Researcher: The target is an HK97 gp10 family phage protein from the TACK group.

Target sequence: MSRLTEVLKLVREILGEHEPIIEVIEHSLRDDREYLNIKMTIERKNAVIMIREYVREGNIVAYGYYFRTAGHEEWWDNRPHHREVPTYPDHEHVDGKIEPLKGRSIEEFLRHLGELLEE

Starting nanobody sequence: QVQLVESGGRLVQTGGSLRLSCAASGDTLSKYSVGWFRQAPGKEREFVAAIYQFRGSTYYADSVAGRFTISRDNAKNTVALQMNSLKPEDTAIYYCAAAYMDNVDELAEYWGQGTQVTVSS

Predicted structure:
Amino acid sequence: MSRLTEVLKLVREILGEHEPIIEVIEHSLRDDREYLNIKMTIERKNAVIMIREYVREGNIVAYGYYFRTAGHEEWWDNRPHHREVPTYPDHEHVDGKIEPLKGRSIEEFLRHLGELLEE
Amino acid sequence: QVQLVESGGRLVQTGGSLRLSCAASGDTLSKYSVGWFRQAPGKEREFVAAIYQFRGSTYYADSVAGRFTISRDNAKNTVALQMNSLKPEDTAIYYCAAAYMDNVDELAEYWGQGTQVTVSS
Repeated sequence: MSRLTEVLKLVREILGEHEPIIEVIEHSLRDDREYLNIKMTIERKNAVIMIREYVREGNIVAYGYYFRTAGHEEWWDNRPHHREVPTYPDHEHVDGKIEPLKGRSIEEFLRHLGELLEE
Repeated sequence: QVQLVESGGRLVQTGGSLRLSCAASGDTLSKYSVGWFRQAPGKEREFVAAIYQFRGSTYYADSVAGRFTISRDNAKNTVALQMNSLKPEDTAIYYCAAAYMDNVDELAEYWGQGTQVTVSS
């Protein structure tokens, strides 16, 4: 089972009630490596979600999870540029600020979005 | 997959400017984070600058911050490094590199052959 398939299953289980429009921007699978880039929109909420993962030998070595609505923007990633945060290299960007990231899995991100999408 | 070719390296004087170009073939560079690295004689290769795939953000090594600017031209399928206020310490072979995701600075997978930059006193 590809990582893309796993991620799409999680999206449908966790965010399916929001009826996201899903577009696979890029999926590259070769040897021991898989790259995925998924864009999702939820029109009723004016929300844009981007999910990117790079997997090597079954391990997620890099990720970028993005969420934007009117008045709110955040993303989680593990770029090693913010050594000052205690969760380094994992961190989140919330409305232009760098903050420690307590969760790091796609499932945690999607459940977090589910909460944000409830008014 | 993607093939990278650097150009623009030459001899310049201290305080001068130089623009390097990284041209890609075989794939579209906009799908990748792209970085510049350099290696001076007798030293290990070091990171210089990156332009990321997501949101086009940039990141610079402390030694070049404020002097170098990385930029992307998707229409030409190139990435450039504008180098200003050059110092003898900037003398090196400069390499272009690419990776999926915003991880070229640690997980670069595709490399060019390099272009020589020499900064004279």

Modeller: All structures and binding effects here are computed predictions, not experimental measurements.

Researcher: With each chain numbered sequentially, the first trial changes the binder's valine 104 to isoleucine, at a CDR3 position with no stable target contact. Does this improve binding?

Modeller: Yes, a large predicted improvement, and it becomes the running best. Ile104 is slightly bulkier but has no lasting contact either, so the contacts don't explain the gain.

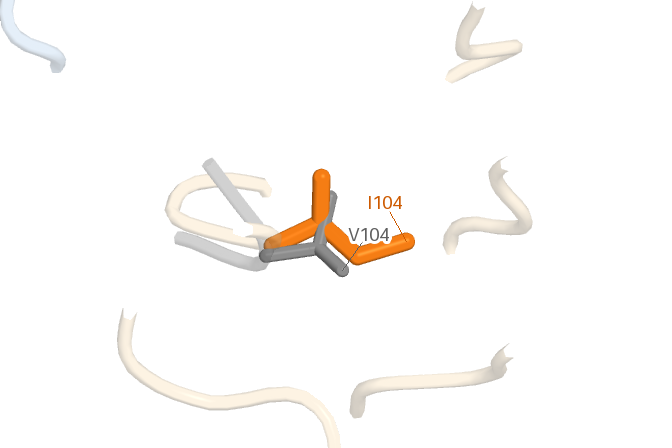
Valine 104 to isoleucine, with the old side chain gray and the new one orange; target residues, blue in close-ups, are too distant to appear here. The close-ups each come from a single predicted structure, whose polar contacts are dashed; the text counts only contacts that most of the models share.

Researcher: In CDR2, Tyr52 rests against the target's Arg79 and His81 and hydrogen bonds to the histidine. Does changing tyrosine 52 to asparagine help or hurt?

Modeller: It hurts predicted binding badly, and the binder can't be placed reliably. Asparagine can hydrogen bond, but probably lacks the reach and broad ring needed here.

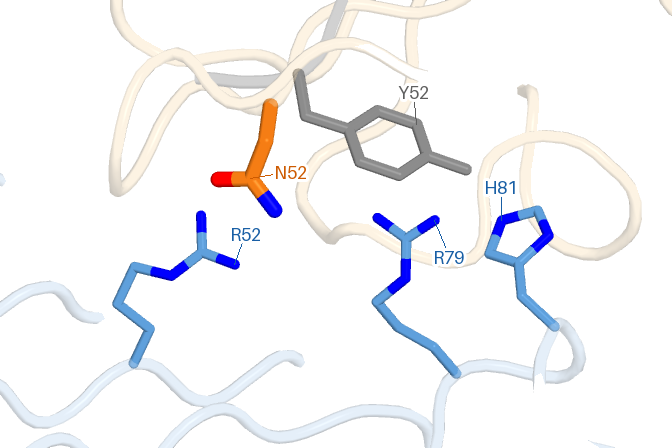
Tyrosine 52 to asparagine, with target Arg52, Arg79 and His81.

Researcher: Take tyrosine 52 to tryptophan with aspartate 102 to phenylalanine. Asp102, in CDR3, forms salt bridges with target Arg52 and Arg79. Before I order this, does it hurt binding?

Modeller: Yes, predicted binding suffers greatly, and no dependable structure emerges. Removing an acid from between arginines is a plausible cause, though tryptophan's bulk may also matter.

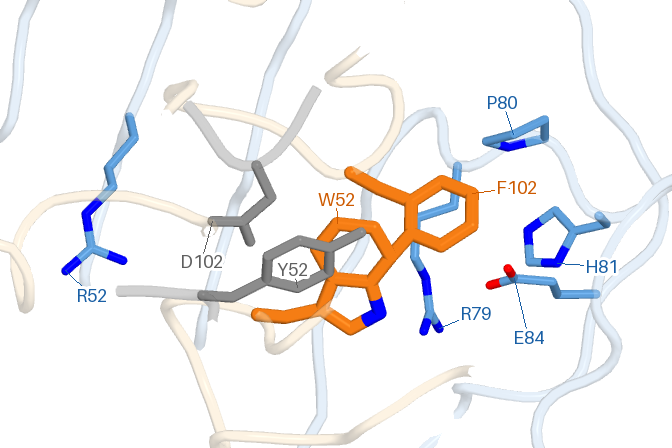
Aspartate 102 to phenylalanine and tyrosine 52 to tryptophan, with target Arg52, Arg79 and His81.

Researcher: What about aspartate 102 to glutamate, beside those same arginines, plus tyrosine 32 to phenylalanine, at a CDR1 position without regular target contact? Is that an improvement?

Modeller: Yes, predicted binding improves, and both changes join Ile104 in the running best. Glu102 bridges to target Arg52 and lies along Arg79, while Phe32 stays uninvolved. The binder's Tyr100 also gains contact with target Tyr54. A longer acid may let CDR3 settle better, but neither change is tested alone.

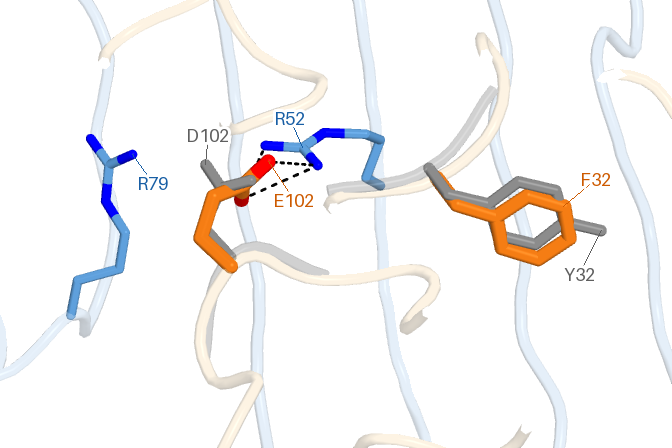
Aspartate 102 to glutamate and tyrosine 32 to phenylalanine, with target Arg52 and Arg79.

Researcher: This trial combines lysine 31 to arginine, arginine 55 to lysine, tyrosine 59 to phenylalanine and leucine 107 to arginine. Lys31 in CDR1 pairs with target Glu26. In CDR2, Arg55 pairs with target Glu73 and leans on Trp75, and Tyr59 touches target His81. Leu107 in CDR3 sits against target Tyr54 and Val61. Help or hurt?

Modeller: It hurts severely in the prediction, leaving no trustworthy arrangement. Putting a charge on the leucine's hydrophobic patch is one suspect, but the conservative swaps could contribute too.

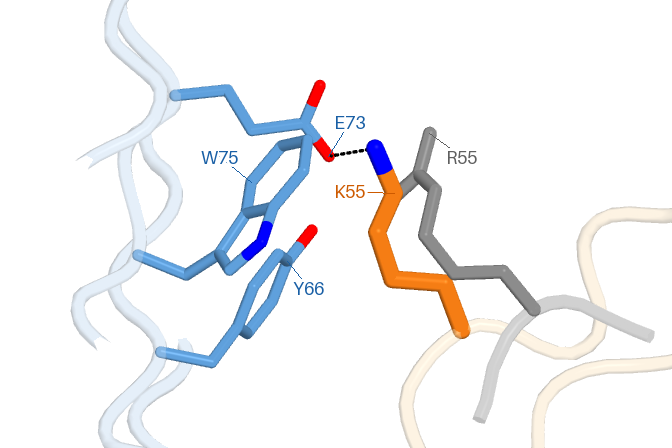
Arginine 55 to lysine, with target Tyr66, Glu73 and Trp75.

Researcher: Consider tyrosine 52 to isoleucine with, in CDR3, glutamate 102 to tyrosine, glutamate 106 to aspartate and tyrosine 110 to leucine. On the target, the old residues respectively touch His81, engage Arg52 and Arg79, graze Arg56 and hydrogen bond to Arg30. Before this goes on the order sheet, does binding suffer?

Modeller: Yes, it is predicted to be far worse. Without a credible complex to inspect, I can only suspect the lost acid at 102 and ring at 52.

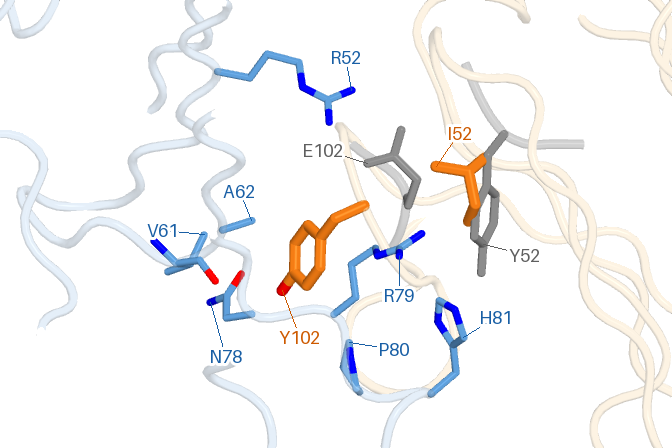
Glutamate 102 to tyrosine and tyrosine 52 to isoleucine, with target Arg52, Arg79 and His81.

Researcher: In the running best, Asp105 of CDR3 has no persistent target contact. Is aspartate 105 to glutamate an improvement?

Modeller: No, predicted binding is about the same, so Asp105 stays. The glutamate finds no steady partner either, which may be why its extra length matters little.

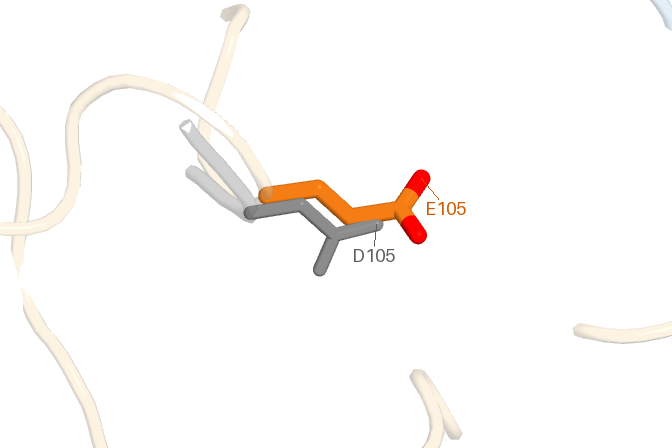
Aspartate 105 to glutamate, with no target residue near enough to draw.

Researcher: Tyr100 in CDR3 lies across target Glu26, Ser28, Tyr35 and Tyr54. Does tyrosine 100 to arginine help or hurt?

Modeller: It hurts modelled binding greatly. Arg100 keeps contact with Tyr35 and forms a salt bridge with Glu26, but the binder's Lys31 loses its own bridge to that acid. Binder Glu109 also loses its salt bridge to target Arg33 and hydrogen bond to Tyr54. The new pairing seems to displace an existing one and unsettle the neighbourhood.

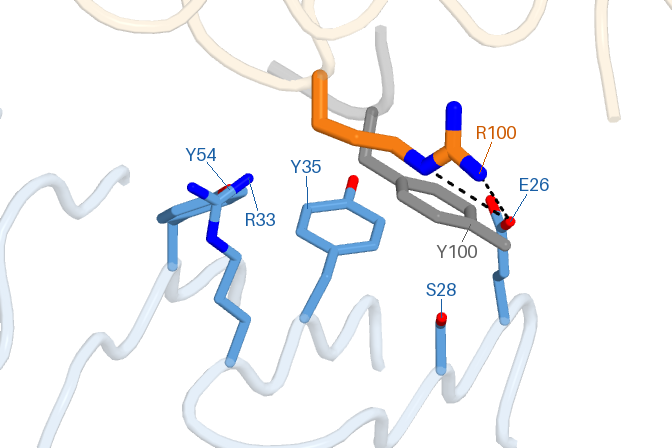
Tyrosine 100 to arginine, with target Glu26, Ser28, Arg33, Tyr35 and Tyr54.

Researcher: Now phenylalanine 54 to tyrosine, tyrosine 59 to arginine, asparagine 103 to aspartate and tyrosine 110 to lysine. Phe54 in CDR2 nestles among target Arg52, Tyr66 and Trp75. Tyr59 meets target His81, Asn103 in CDR3 skims target Ala62 and Asn78 through Pro80, and Tyr110 bonds to target Arg30. Would I be ordering a weaker binder?

Modeller: Yes, a much weaker one by prediction. The binder shifts: its new Tyr54 keeps only target Tyr66, Arg59 meets target Pro86, Asp103 brushes target Pro80 and His81, and Lys110 has no stable partner. Binder Arg55, Glu102 and Glu109 lose contacts with Trp75, Arg79 and Arg30, respectively. The added hydroxyl at 54 may fit poorly, though this trial doesn't isolate it.

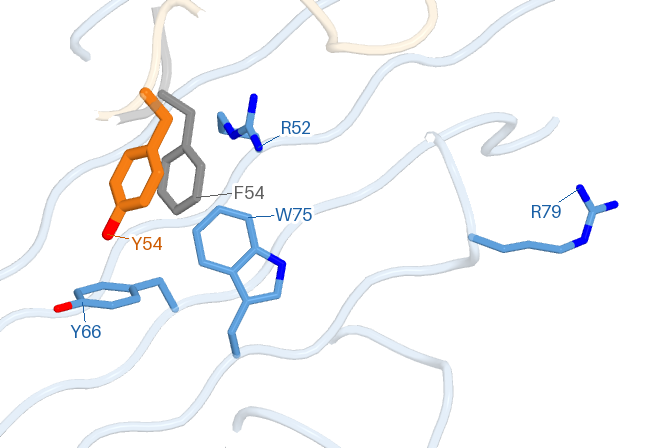
Phenylalanine 54 to tyrosine, with target Arg52, Tyr66, Trp75 and Arg79.

Researcher: Suppose we change phenylalanine 54 to leucine, in that aromatic patch, and glutamate 109 to valine. Glu109 in CDR3 bridges to target Arg30 and Arg33, and both touches and hydrogen bonds to target Tyr54. Any improvement?

Modeller: No, a large predicted regression, with no reliable placement. Valine can't supply those polar interactions and leucine lacks a flat ring, so either could be responsible.

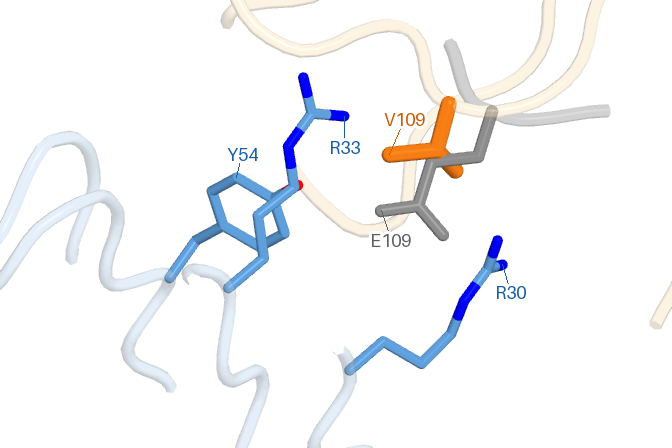
Glutamate 109 to valine, with target Arg30, Arg33 and Tyr54.

Researcher: Does tyrosine 110 to arginine, at the position that hydrogen bonds to target Arg30, help or hurt on its own?

Modeller: It hurts predicted binding. Arg110 holds no steady contact, perhaps because target Arg30 and Arg33 repel it. Binder Lys31 gains packing against Glu26 and Arg55 a hydrogen bond to Tyr66, but Tyr100 and Glu109 lose their packing against target Glu26 and Tyr54, respectively.

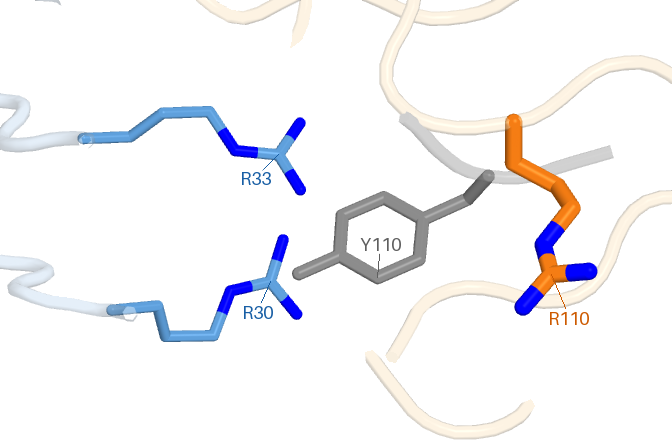
Tyrosine 110 to arginine, with target Arg30 and Arg33.

Researcher: Next are glutamate 102 to isoleucine and glutamate 109 to asparagine. The first acid engages target Arg52 and Arg79, the second Arg30, Arg33 and Tyr54. Before I order the pair, does it hurt?

Modeller: Yes, computed binding suffers heavily, and the binder's position is uncertain. The likely reason is that both groups of target arginines lose a countercharge.

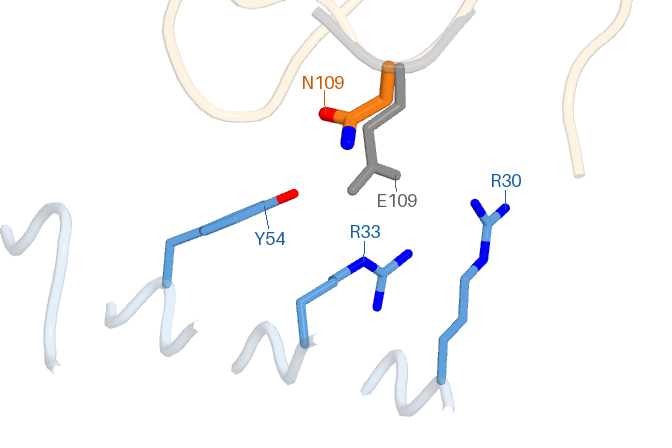
Glutamate 109 to asparagine, overlaid on the earlier design's pose, with target Arg30, Arg33 and Tyr54.

Researcher: How about tyrosine 100 to aspartate with tyrosine 110 to phenylalanine? The former ring covers the target strands around Tyr35, and the latter bonds to Arg30. Is that variant better?

Modeller: No, it is predicted to be far worse and yields no convincing complex. Aspartate would remove a broad surface and put an acid near target Glu26, although the missing hydroxyl at 110 may add to the cost.

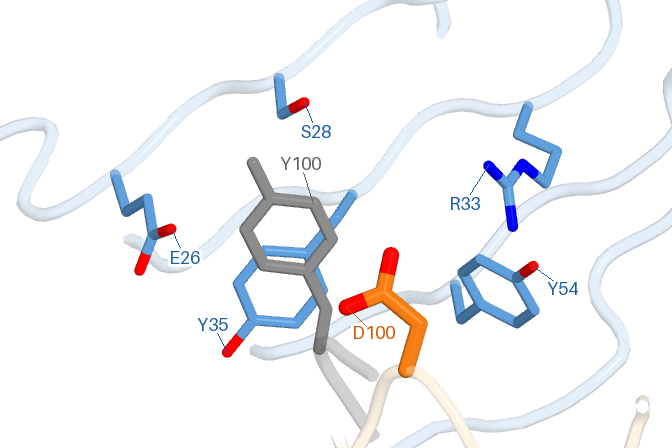
Tyrosine 100 to aspartate, with target Glu26, Ser28, Arg33, Tyr35 and Tyr54.

Researcher: This trial has serine 57 to glycine in CDR2, tyrosine 59 to glutamine, aspartate 105 to glutamate and tyrosine 110 to arginine. Ser57 and Asp105 lack stable contacts, while Tyr59 touches target His81 and Tyr110 bonds to target Arg30. Help or hurt?

Modeller: It helps predicted binding, and all four enter the running best. Gln59 lies against target Val85 and Pro86, and Glu105 forms a salt bridge with target Arg83. Gly57 and Arg110 have no lasting contacts, and binder Tyr100 and Glu109 lose packing against target Tyr54. Alone, Glu105 is neutral and Arg110 harmful, so context seems to matter. The new loop contacts may outweigh the losses, but no single change can take the credit.

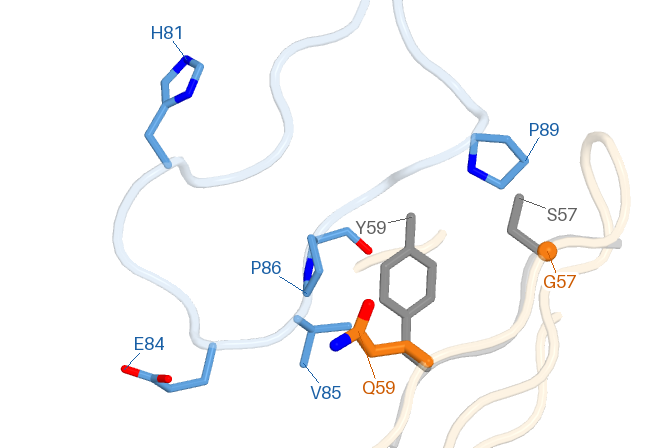
Tyrosine 59 to glutamine and serine 57 to glycine, with target His81, Val85 and Pro86.

Researcher: Binder Phe54 still sits among target Arg52, Tyr66 and Trp75. Before I order phenylalanine 54 to tyrosine by itself, does it hurt?

Modeller: Yes, predicted binding falls sharply. The new ring touches target Met50 and Arg52 but leaves Tyr66 and Trp75, although binder Glu109 regains packing against target Tyr54. The site apparently can't accommodate the hydroxyl without moving the ring off its aromatic partners.

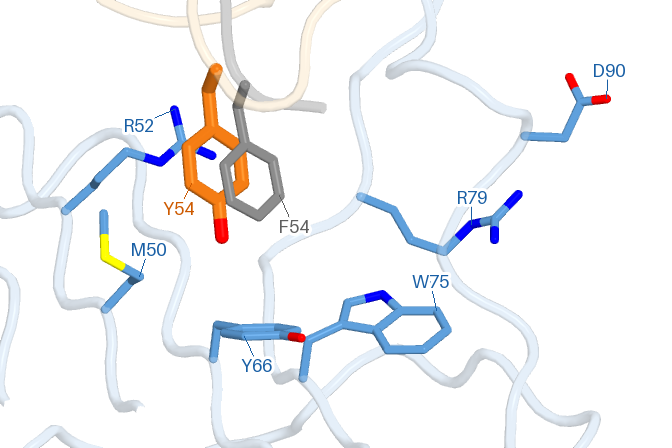
Phenylalanine 54 to tyrosine, with target Met50, Arg52, Tyr66 and Trp75.

Researcher: Take glycine 57 to arginine, tyrosine 100 to phenylalanine, glutamate 106 to glutamine and leucine 107 to tyrosine. Gly57 has no regular partner. Tyr100 covers target Glu26, Ser28 and Tyr35, Glu106 now bridges to target Arg83, and Leu107 meets target Tyr54 and Val61. Is this an improvement?

Modeller: No, a large regression in predicted binding, with no dependable geometry. Neutralizing 106 or crowding the site at 107 might explain it, but the effects can't be separated.

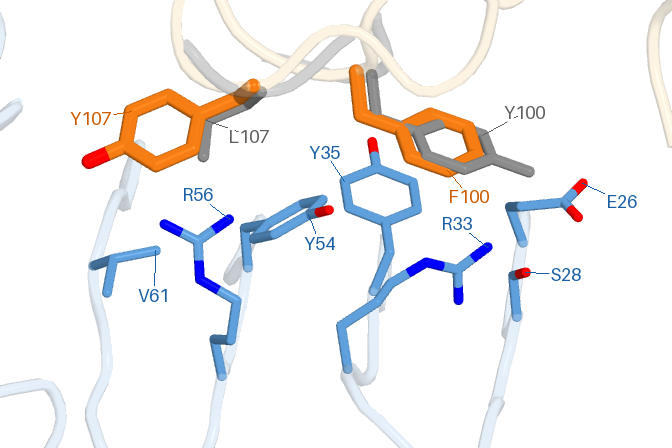
Tyrosine 100 to phenylalanine and leucine 107 to tyrosine, overlaid on the earlier design's pose, with target Glu26, Ser28, Tyr35, Tyr54 and Val61.

Researcher: Which design is best overall?

Modeller: The one carrying Phe32, Gly57, Gln59, Glu102, Ile104, Glu105 and Arg110. It is predicted to bind far better than the start, and its interface is modelled with confidence.

Final sequence: QVQLVESGGRLVQTGGSLRLSCAASGDTLSKFSVGWFRQAPGKEREFVAAIYQFRGGTQYADSVAGRFTISRDNAKNTVALQMNSLKPEDTAIYYCAAAYMENIEELAERWGQGTQVTVSS

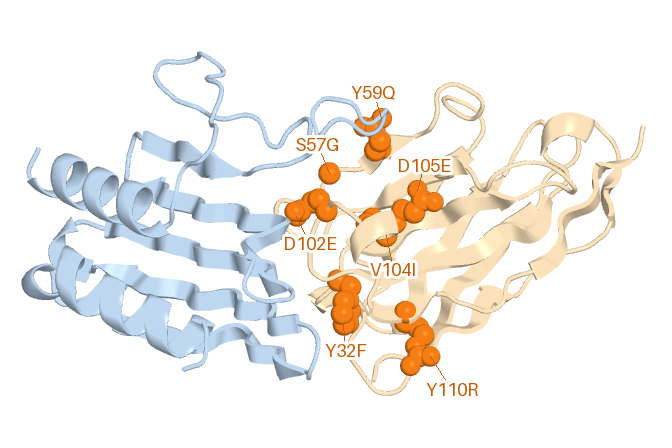
The final complex, with the target pale blue, the binder pale orange and side chains that differ from the start as orange spheres.

Researcher: So what does this target want from a binder?

Modeller: The predictions favor acids facing its arginines: binder Glu102 at Arg52 and Arg79, Glu109 at Arg33, and Glu105 and Glu106 at Arg83. The binder's Lys31 and Arg55 supply the opposite charge to target Glu26 and Glu73.

They also favor well-fitted rings and hydrophobic side chains on the target's strands. Binder Phe54 sits against Tyr66 and Trp75, Tyr100 over Tyr35, and Leu107 against Tyr54 and Val61. Binder Met101, never varied, touches target Tyr35, Arg52, Tyr54, Ala62 and Tyr63. The binder's Gln59 and framework Phe47 cover the target loop at Val85. Isoleucine is preferred to valine at 104, and tyrosine to asparagine at 52, though neither position has a steady contact in the final model.

The predictions argue against a hydroxyl on the binder's ring at 54 or a charge at 100. Removing the acids at 102 or 109 also looks costly, though that evidence comes only from combined changes.